Student: The target is the TnpV protein: MKIITDPAVYDYHAEKGLFIPLDDFCSTPGLIKSLRDNVKRQLTKATAYLEYYRGIHEAGEASSRQQTAMDRWEERVNNLKSSYKILTEVKKIIDLK

The starting nanobody, numbered sequentially along its chain, is: QVQLVESGGGLVQAGGSLRLSCAASERTDNINAMGWFRQAPGKEREFVAAIPNPGDFTDYADSVKGRFTISRDNNKNTISLQMNSLKPEDTAVYYCAAQLKAYDGSGRGKFSHWGQGTQVTVSS

Co-folded model of the target and the binder:
């Protein structure tokens, strides 16, 4: 089974339900932890890029390209936060079993 | 206290090259990015080039892309700007700047540390 680590896929499933069946989570030890840890790593990196572009913008001379990049990183950070929140809730459900 | 020290400015003919350097006075793990800004007389300060800490990403203003190269030395607290094919419009005071990470986790760290600036003058 291939592990899906694309945060956009997780955000889609958060709004439409989980795309990975619960049995796959239960039958693969550590799957939910691995996915959640991967999303956290991506979130840390994306947050650093967003902080960079915000800093450029506040320094007063952000180009149109840099403004576009800031908006894209803000969207990605928000998506990763949502994915992390959903994976956290899924983990709580699995841990109660 | 982080202090930034620039060097390498000067006078050069159009088409020439200069290399600027910037070193932080002490090592710190809280730097999120280092870069160069410039300000010509009567103009607003503008972005030139930077190296954000995540990955080996480099960022350039469109006006210098392909002519300037920013690099970071092994200790990651020293950056250089190789400026080739210089034009009179590149004449400015060049400032090194460092962005520190926000301690409160807000993601709102600022370019709060600036060098004194080094003059680059490109004659026609």
């Amino acid at each position: 089974m291939k592990i899906i680590t694309d945060p956009a896929v997780y955000d889609y499933h958060a709004e439409k339900g989980l795309f990975i069946p619960l049995d796959d989570f239960c039958s693969t030890p550590g799957l939910i932890k691995s996915l959640r840890d991967n999303v956290k790593r991506q979130l840390t990196k994306a947050t650093a890029y967003l902080e960079y572009y915000r800093g450029i913008h506040e320094a007063g001379e952000a180009s149109s390209r840099q403004q576009t990049a800031m908006d894209r990183w803000e969207e990605r950070v928000n998506n990763l936060k949502s994915s992390y929140k959903i994976l956290t809730e899924v983990k709580k459900i699995i841990d109660l079993k | 206290q982080v202090q930034l020290v620039e060097s390498g400015g000067g006078l050069v003919q159009a088409g020439g090259s200069l290399r600027l350097s910037c070193a932080a006075s002490e090592r710190t793990d809280n730097i999120n990015a280092m870069g160069w800004f410039r300000q010509a007389p009567g103009k607003e300060r503008e972005f030139v080039a930077a190296i954000p800490n995540p990955g080996d990403f480099t960022d350039y203003a469109d006006s210098v892309k392909g002519r300037f190269t920013i690099s970071r030395d092994n200790n990651k607290n020293t950056i250089s700007l190789q400026m080739n094919s210089l034009k009179p419009e590149d004449t400015a005071v060049y400032y090194c700047a460092a962005q520190l990470k926000a301690y409160d986790g807000s993601g709102r760290g600022k370019f709060s540390h600036w060098g004194q600036g080094t003059q680059v003058t490109v004659s026609s």

Every structure and outcome here is computed, and none is measured.

Would the binder bind better or worse after changing alanine 50 to lysine and aspartate 59 to glutamine?

Tutor: Far worse, by prediction. In the binder's CDR2, Ala50 and Asp59 both rest against target Tyr52. Asp59 also hydrogen-bonds to target Tyr52 and Gln66 and forms a salt bridge with Arg65. The variant has no reliable pose, so crowding by lysine and loss of the bridge are only possible causes. The starting design remains the incumbent, the best so far, on which each variant is built.

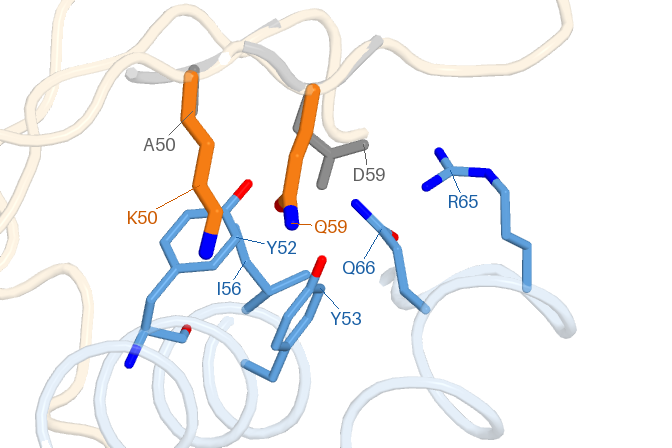
Alanine 50 to lysine and aspartate 59 to glutamine are overlaid on the earlier pose, old side chains gray and new ones orange, with target Tyr52, Arg65 and Gln66 in blue. Each close-up shows one of several predicted models, with close polar atoms joined by dashes; the discussion ignores those that don't recur across predictions.

Student: Does changing glycine 107 to aspartate and phenylalanine 111 to tryptophan help or hurt?

Tutor: It is predicted to hurt. In CDR3, Asp107 gains a salt bridge to target Arg54, which glycine only grazes, while Trp111 covers target Tyr52, Gly55 and Ile56 as phenylalanine does. However, binder Gln99 stops packing against target Glu51, so the larger ring may disturb its surroundings.

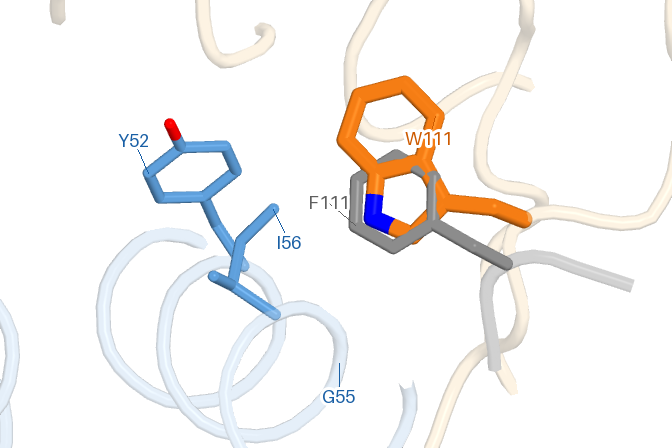
Phenylalanine 111 to tryptophan is shown with target Tyr52, Gly55 and Ile56.

Student: Does serine 106 to histidine, with phenylalanine 111 to tryptophan, weaken or strengthen binding?

Tutor: It weakens predicted binding. His106 gains a backbone hydrogen bond with target Arg54, but Trp111 trades target Gly55 for Ala59, and binder Gln99 shifts from target Glu51 to Tyr52. Tryptophan is common to both setbacks, making it the likelier cause.

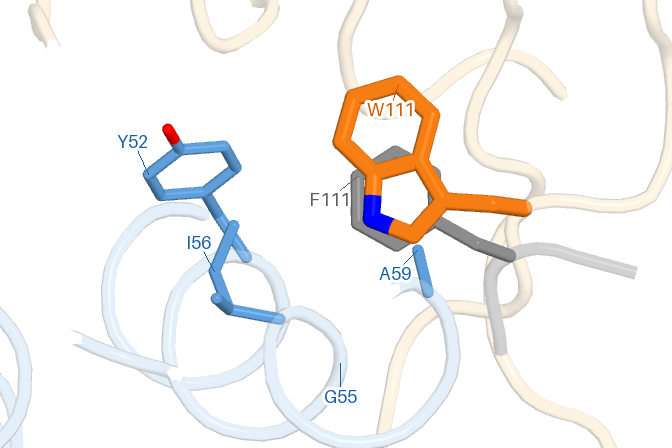
Phenylalanine 111 to tryptophan appears beside target Tyr52, Ile56 and Ala59.

Student: How's binding affected by aspartate 59 to isoleucine and glycine 109 to tyrosine?

Tutor: Very negatively, in the model, and no dependable pose emerges. Isoleucine cannot make the polar bonds of Asp59, and tyrosine adds bulk where Gly109 makes a backbone hydrogen bond with target Glu51. Either could be responsible.

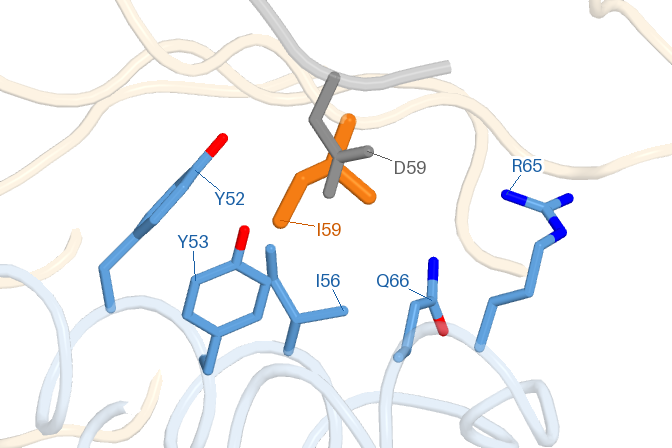
Aspartate 59 to isoleucine is shown near target Tyr52, Arg65 and Gln66.

Student: Does alanine 102 to serine, with arginine 108 to lysine, improve binding, or is it a liability?

Tutor: Neither; the prediction is neutral. Ser102 keeps the backbone hydrogen bond to target Glu51, which needs no particular side chain. Lys108 avoids the close approach of Arg108 to the similarly positive target Arg54, without evident benefit. The incumbent stays.

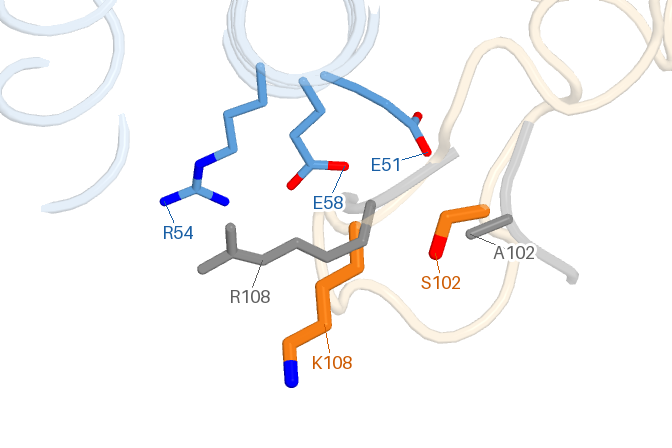
Alanine 102 to serine and arginine 108 to lysine appear with target Glu51, Arg54 and Glu58.

Student: Would it bind better or worse after proline 52 to leucine and glycine 55 to aspartate?

Tutor: Better, the prediction says. In CDR2, Leu52 keeps proline's contact with target Tyr52 and also reaches Tyr49. Where the binder's glycine hardly meets the target, Asp55 forms a salt bridge with target Lys45, and both packs and hydrogen-bonds with Tyr49. Wider nonpolar contact and matched charges plausibly outweigh some packing lost by binder Pro54 and Phe57. The replacements share the credit, and both enter the new incumbent.

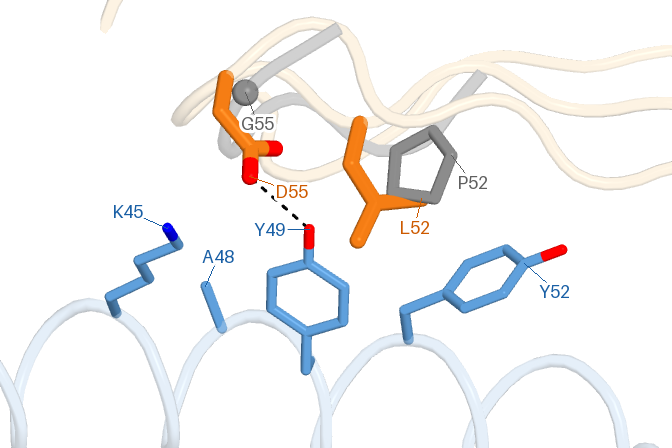
Proline 52 to leucine and glycine 55 to aspartate are shown with target Lys45, Tyr49 and Tyr52.

Student: Do phenylalanine 57 to glycine and glycine 107 to glutamine help or hurt?

Tutor: Neither, by prediction. Gly57 gives up most of the ring's contact with target Tyr49, and Gln107 only brushes target Glu51. That ring seems dispensable here, but neither replacement is kept.

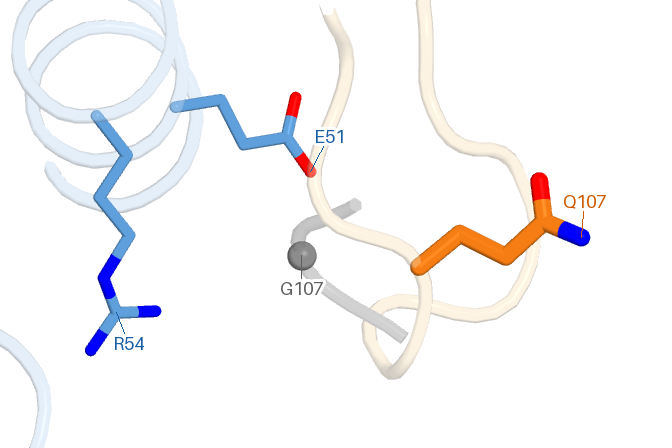
Glycine 107 to glutamine appears near target Glu51 and Arg54.

Student: Do aspartate 55 to leucine and aspartate 59 to tyrosine weaken or strengthen binding?

Tutor: They greatly weaken predicted binding, leaving no trustworthy pose. The incumbent's salt bridges to target Lys45 and Arg65 depend on these two aspartates, so removing both charges is a reasonable explanation.

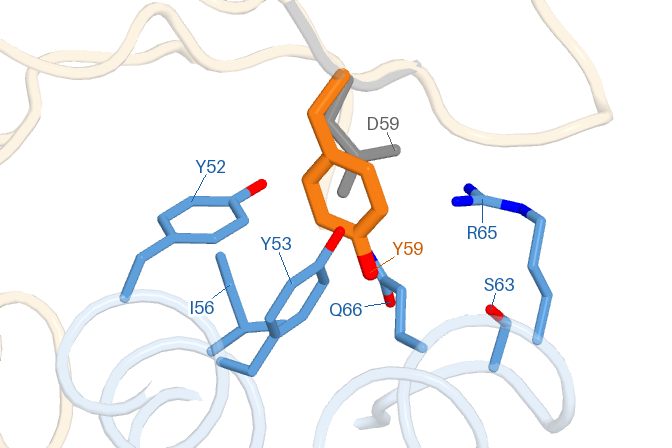
Aspartate 59 to tyrosine is overlaid on the earlier pose beside target Tyr52, Arg65 and Gln66.

Student: How's binding affected by alanine 102 to histidine and glycine 107 to lysine?

Tutor: It isn't, really, in the model. His102 loses the backbone hydrogen bond to target Glu51, and Lys107 finds no lasting partner. These CDR3 positions appear tolerant, and the incumbent stands.

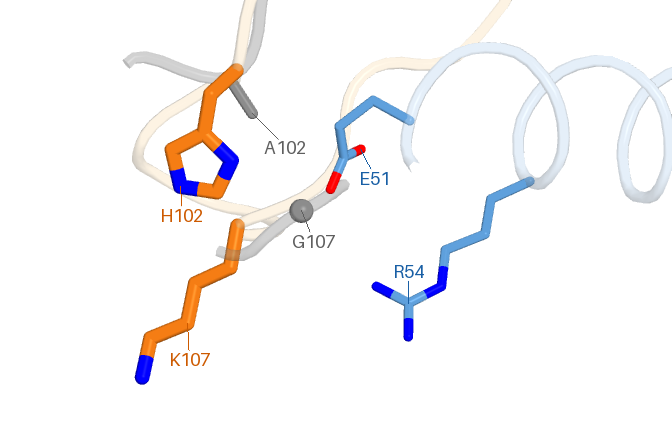
Alanine 102 to histidine and glycine 107 to lysine are shown with target Glu51 and Arg54.

Student: Do alanine 50 to tryptophan and phenylalanine 111 to tyrosine improve binding, or are they a liability?

Tutor: They are a large predicted liability. Binder Ala50 and Phe111 both lie against target Tyr52, where there may be little room for a bulky ring or an added hydroxyl. With no reliable pose, that remains an inference.

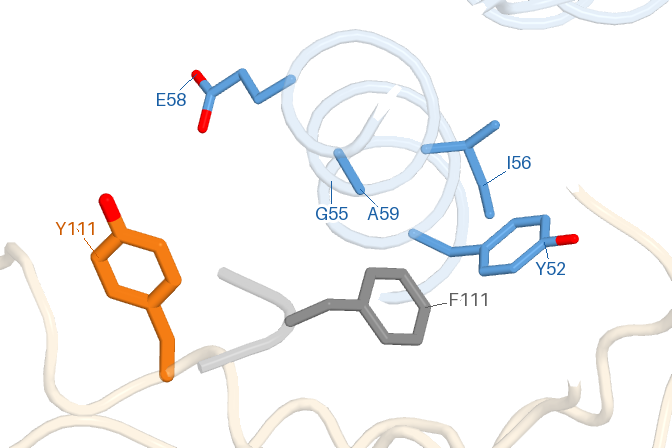
Phenylalanine 111 to tyrosine is overlaid on the earlier pose near target Tyr52, Gly55 and Ile56.

Student: Would it bind better or worse after proline 54 to valine and lysine 101 to serine?

Tutor: Better, as computed. The incumbent's Pro54 touches target Ala48, whereas Val54 spans Lys45, Ala48 and Tyr49. In CDR3, Ser101 hydrogen-bonds to target Glu51, which lysine scarcely reaches despite its opposite charge. A branched side chain may fit the helix surface better, and a short hydroxyl may be better placed than a long, flexible amine. Their contributions can't be separated, and both join the incumbent.

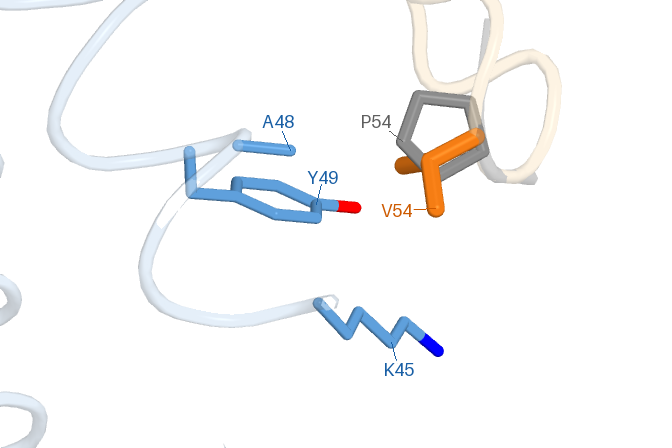
Proline 54 to valine is shown with target Lys45, Ala48 and Tyr49.

Student: Do asparagine 32 to phenylalanine and arginine 108 to lysine help or hurt?

Tutor: They are expected to hurt. In CDR1, Asn32 hydrogen-bonds to the backbone of target Ala48. Phe32 touches target Ala48 and Tyr52 but cannot make that bond, and binder Val54, Asp55 and Gln99 each lose some packing. Lys108 makes no stable contact and appears in an earlier neutral variant, so suspicion falls on phenylalanine.

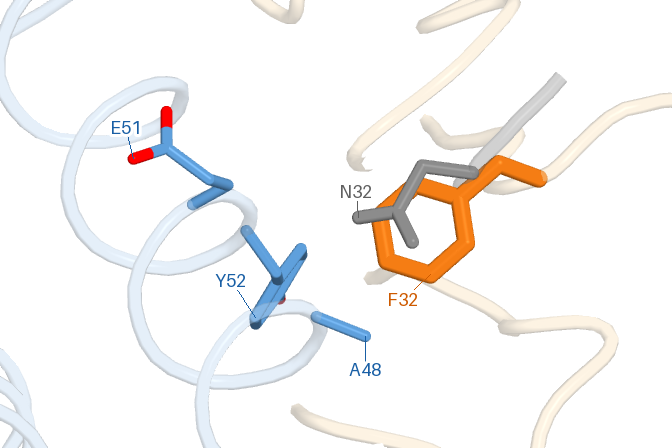
Asparagine 32 to phenylalanine appears beside target Ala48, Glu51 and Tyr52.

Student: Do aspartate 55 to arginine and glycine 107 to leucine weaken or strengthen binding?

Tutor: They weaken it in the model. Arg55 puts a positive charge beside target Lys45 in place of a salt bridge, and the contacts with target Tyr49 go. With Leu107, the incumbent's backbone hydrogen bonds from positions 106 and 107 to target Arg54 also disappear. Charge repulsion is probably only part of the cost.

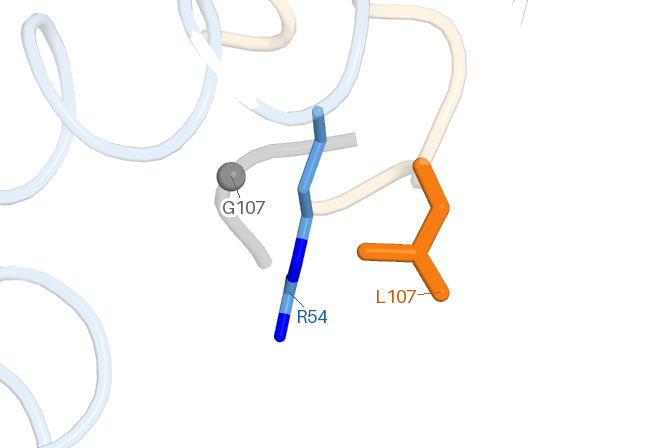
Glycine 107 to leucine is shown near target Arg54, with the old binder overlaid on the new pose.

Student: How's binding affected by glycine 109 to arginine and phenylalanine 111 to tyrosine?

Tutor: Negatively, by prediction. Arg109 exchanges a backbone hydrogen bond for a salt bridge with target Glu51. Tyr111 keeps target Gly55 and Ile56 but loses Tyr52 and Ala59, both touched by the incumbent's Phe111. The new charge pair apparently fails to repay those losses.

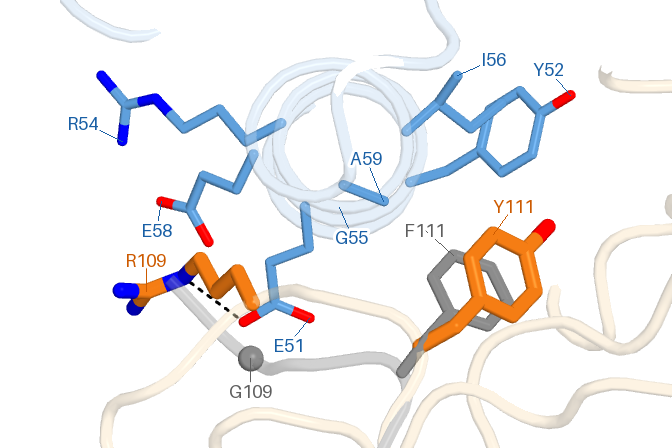
Glycine 109 to arginine and phenylalanine 111 to tyrosine appear with target Glu51, Tyr52, Gly55 and Ile56.

Student: Do aspartate 59 to leucine and arginine 108 to histidine improve binding, or are they a liability?

Tutor: They are a predicted liability. Leu59 lies against target Tyr52 and Tyr53 but gives up aspartate's hydrogen bonds and its bridge to target Arg65. His108 replaces a like-charge encounter with a hydrogen bond to target Arg54, which looks favorable, so the loss more likely comes from position 59.

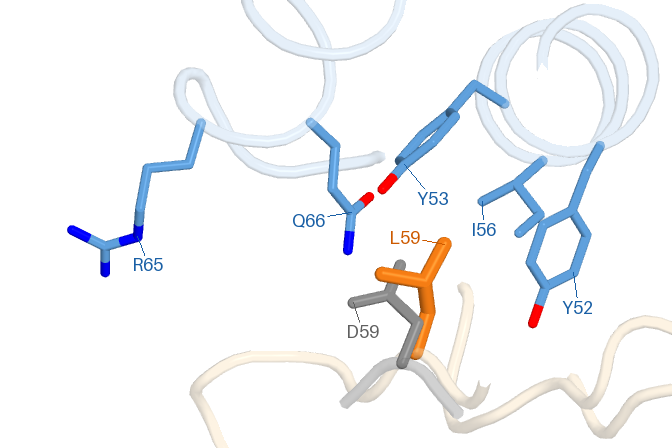
Aspartate 59 to leucine is shown with target Tyr52, Tyr53, Arg65 and Gln66.

Student: Would it bind better or worse after asparagine 32 to histidine and serine 106 to isoleucine?

Tutor: Worse, the model suggests. His32 preserves asparagine's contacts with target Ala48, but Ile106 loses the backbone hydrogen bond to target Arg54. Binder Val54 and Asp55 also lose some packing. The contacts don't settle which replacement matters more.

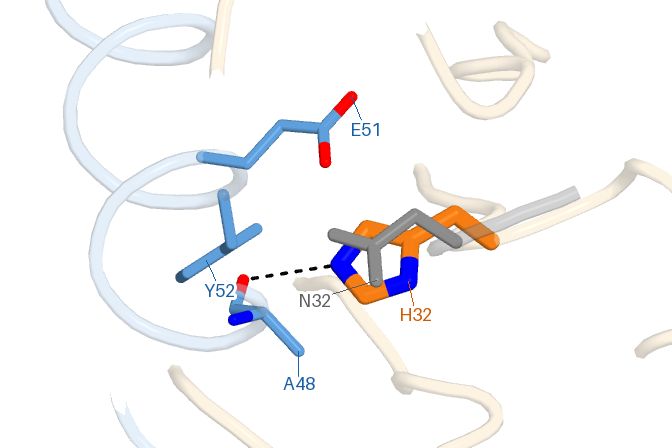
Asparagine 32 to histidine appears near target Ala48, Glu51 and Tyr52.

Student: Do alanine 102 to leucine and glycine 107 to glutamate help or hurt?

Tutor: Neither; predicted binding is similar. Leu102 keeps the backbone bond to target Glu51. Glu107 trades its backbone bond for salt bridges with target Arg54 and Lys81, and touches Thr47 and Leu50. The contacts don't explain why these additions bring no gain, and the incumbent stays.

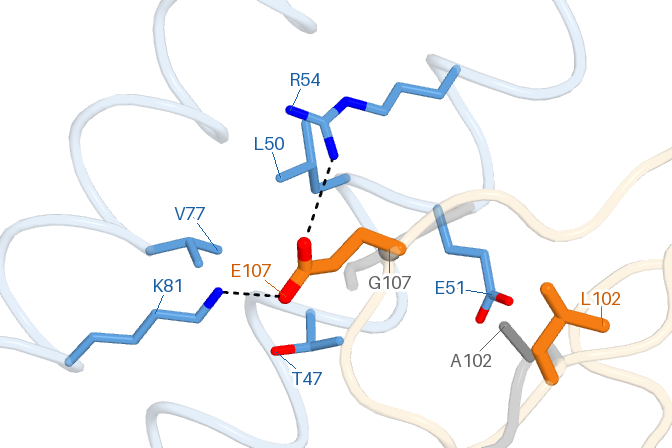
Alanine 102 to leucine and glycine 107 to glutamate are shown with target Thr47, Leu50, Glu51, Arg54 and Lys81.

Student: Do aspartate 55 to glutamine and glutamine 99 to aspartate weaken or strengthen binding?

Tutor: They sharply weaken predicted binding, and no convincing pose remains. Gln55 lacks the charge that pairs with target Lys45. Asp99 brings a negative charge to where Gln99 packs against target Glu51 and hydrogen-bonds to its backbone. Lost attraction and new repulsion could both contribute.

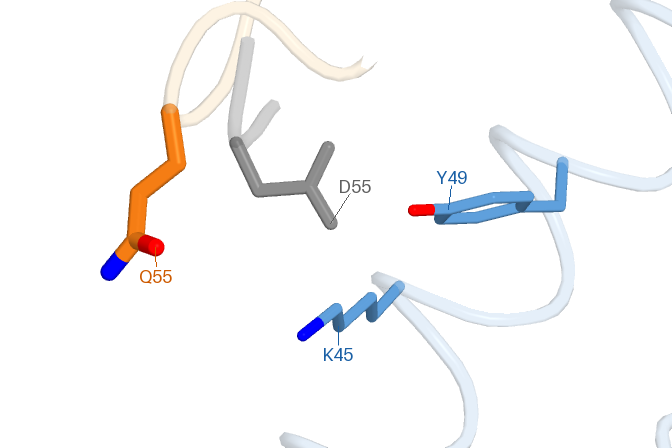
Aspartate 55 to glutamine is overlaid on the earlier pose beside target Lys45 and Tyr49.

Student: Which design is best overall?

Tutor: The incumbent carrying proline 52 to leucine, proline 54 to valine, glycine 55 to aspartate and lysine 101 to serine. It is predicted to bind far better than the start, with a confidently modelled interface. Its sequence is: QVQLVESGGGLVQAGGSLRLSCAASERTDNINAMGWFRQAPGKEREFVAAILNVDDFTDYADSVKGRFTISRDNNKNTISLQMNSLKPEDTAVYYCAAQLSAYDGSGRGKFSHWGQGTQVTVSS

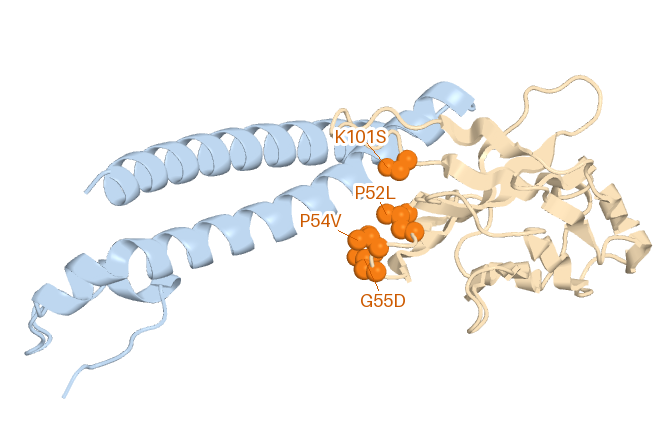
The whole final complex shows the target in pale blue and the binder in pale orange, with side chains that differ from the start as orange spheres.

Student: What does this target want from a binder?

Tutor: The predictions favor nonpolar packing along its helical face, flanked by two binder aspartates. Asp55 pairs with target Lys45 and bonds to Tyr49, while Asp59 pairs with target Arg65 and bonds to Tyr52 and Gln66. Around the two target tyrosines, they favor a small Ala50 and aliphatic Leu52 and Val54 in CDR2. Binder Phe111 covers target Tyr52, Gly55, Ile56 and Ala59, and framework Phe37 and Phe47 also meet that isoleucine.

Uncharged polar groups appear to suit the rest: binder Asn32 at target Ala48, binder Gln99, Ser101 and the Gly109 backbone at target Glu51, and the binder's Ser106 backbone at target Arg54. Binder positions 57, 102, 107 and 108 accept some replacements with little predicted change.

The predictions argue against removing either aspartate, enlarging positions 50, 109 or 111, or placing like charges beside target Lys45 or Glu51, and an extra salt bridge is no guarantee of improvement. Because the replacements come in pairs, each preference at a single position remains an inference.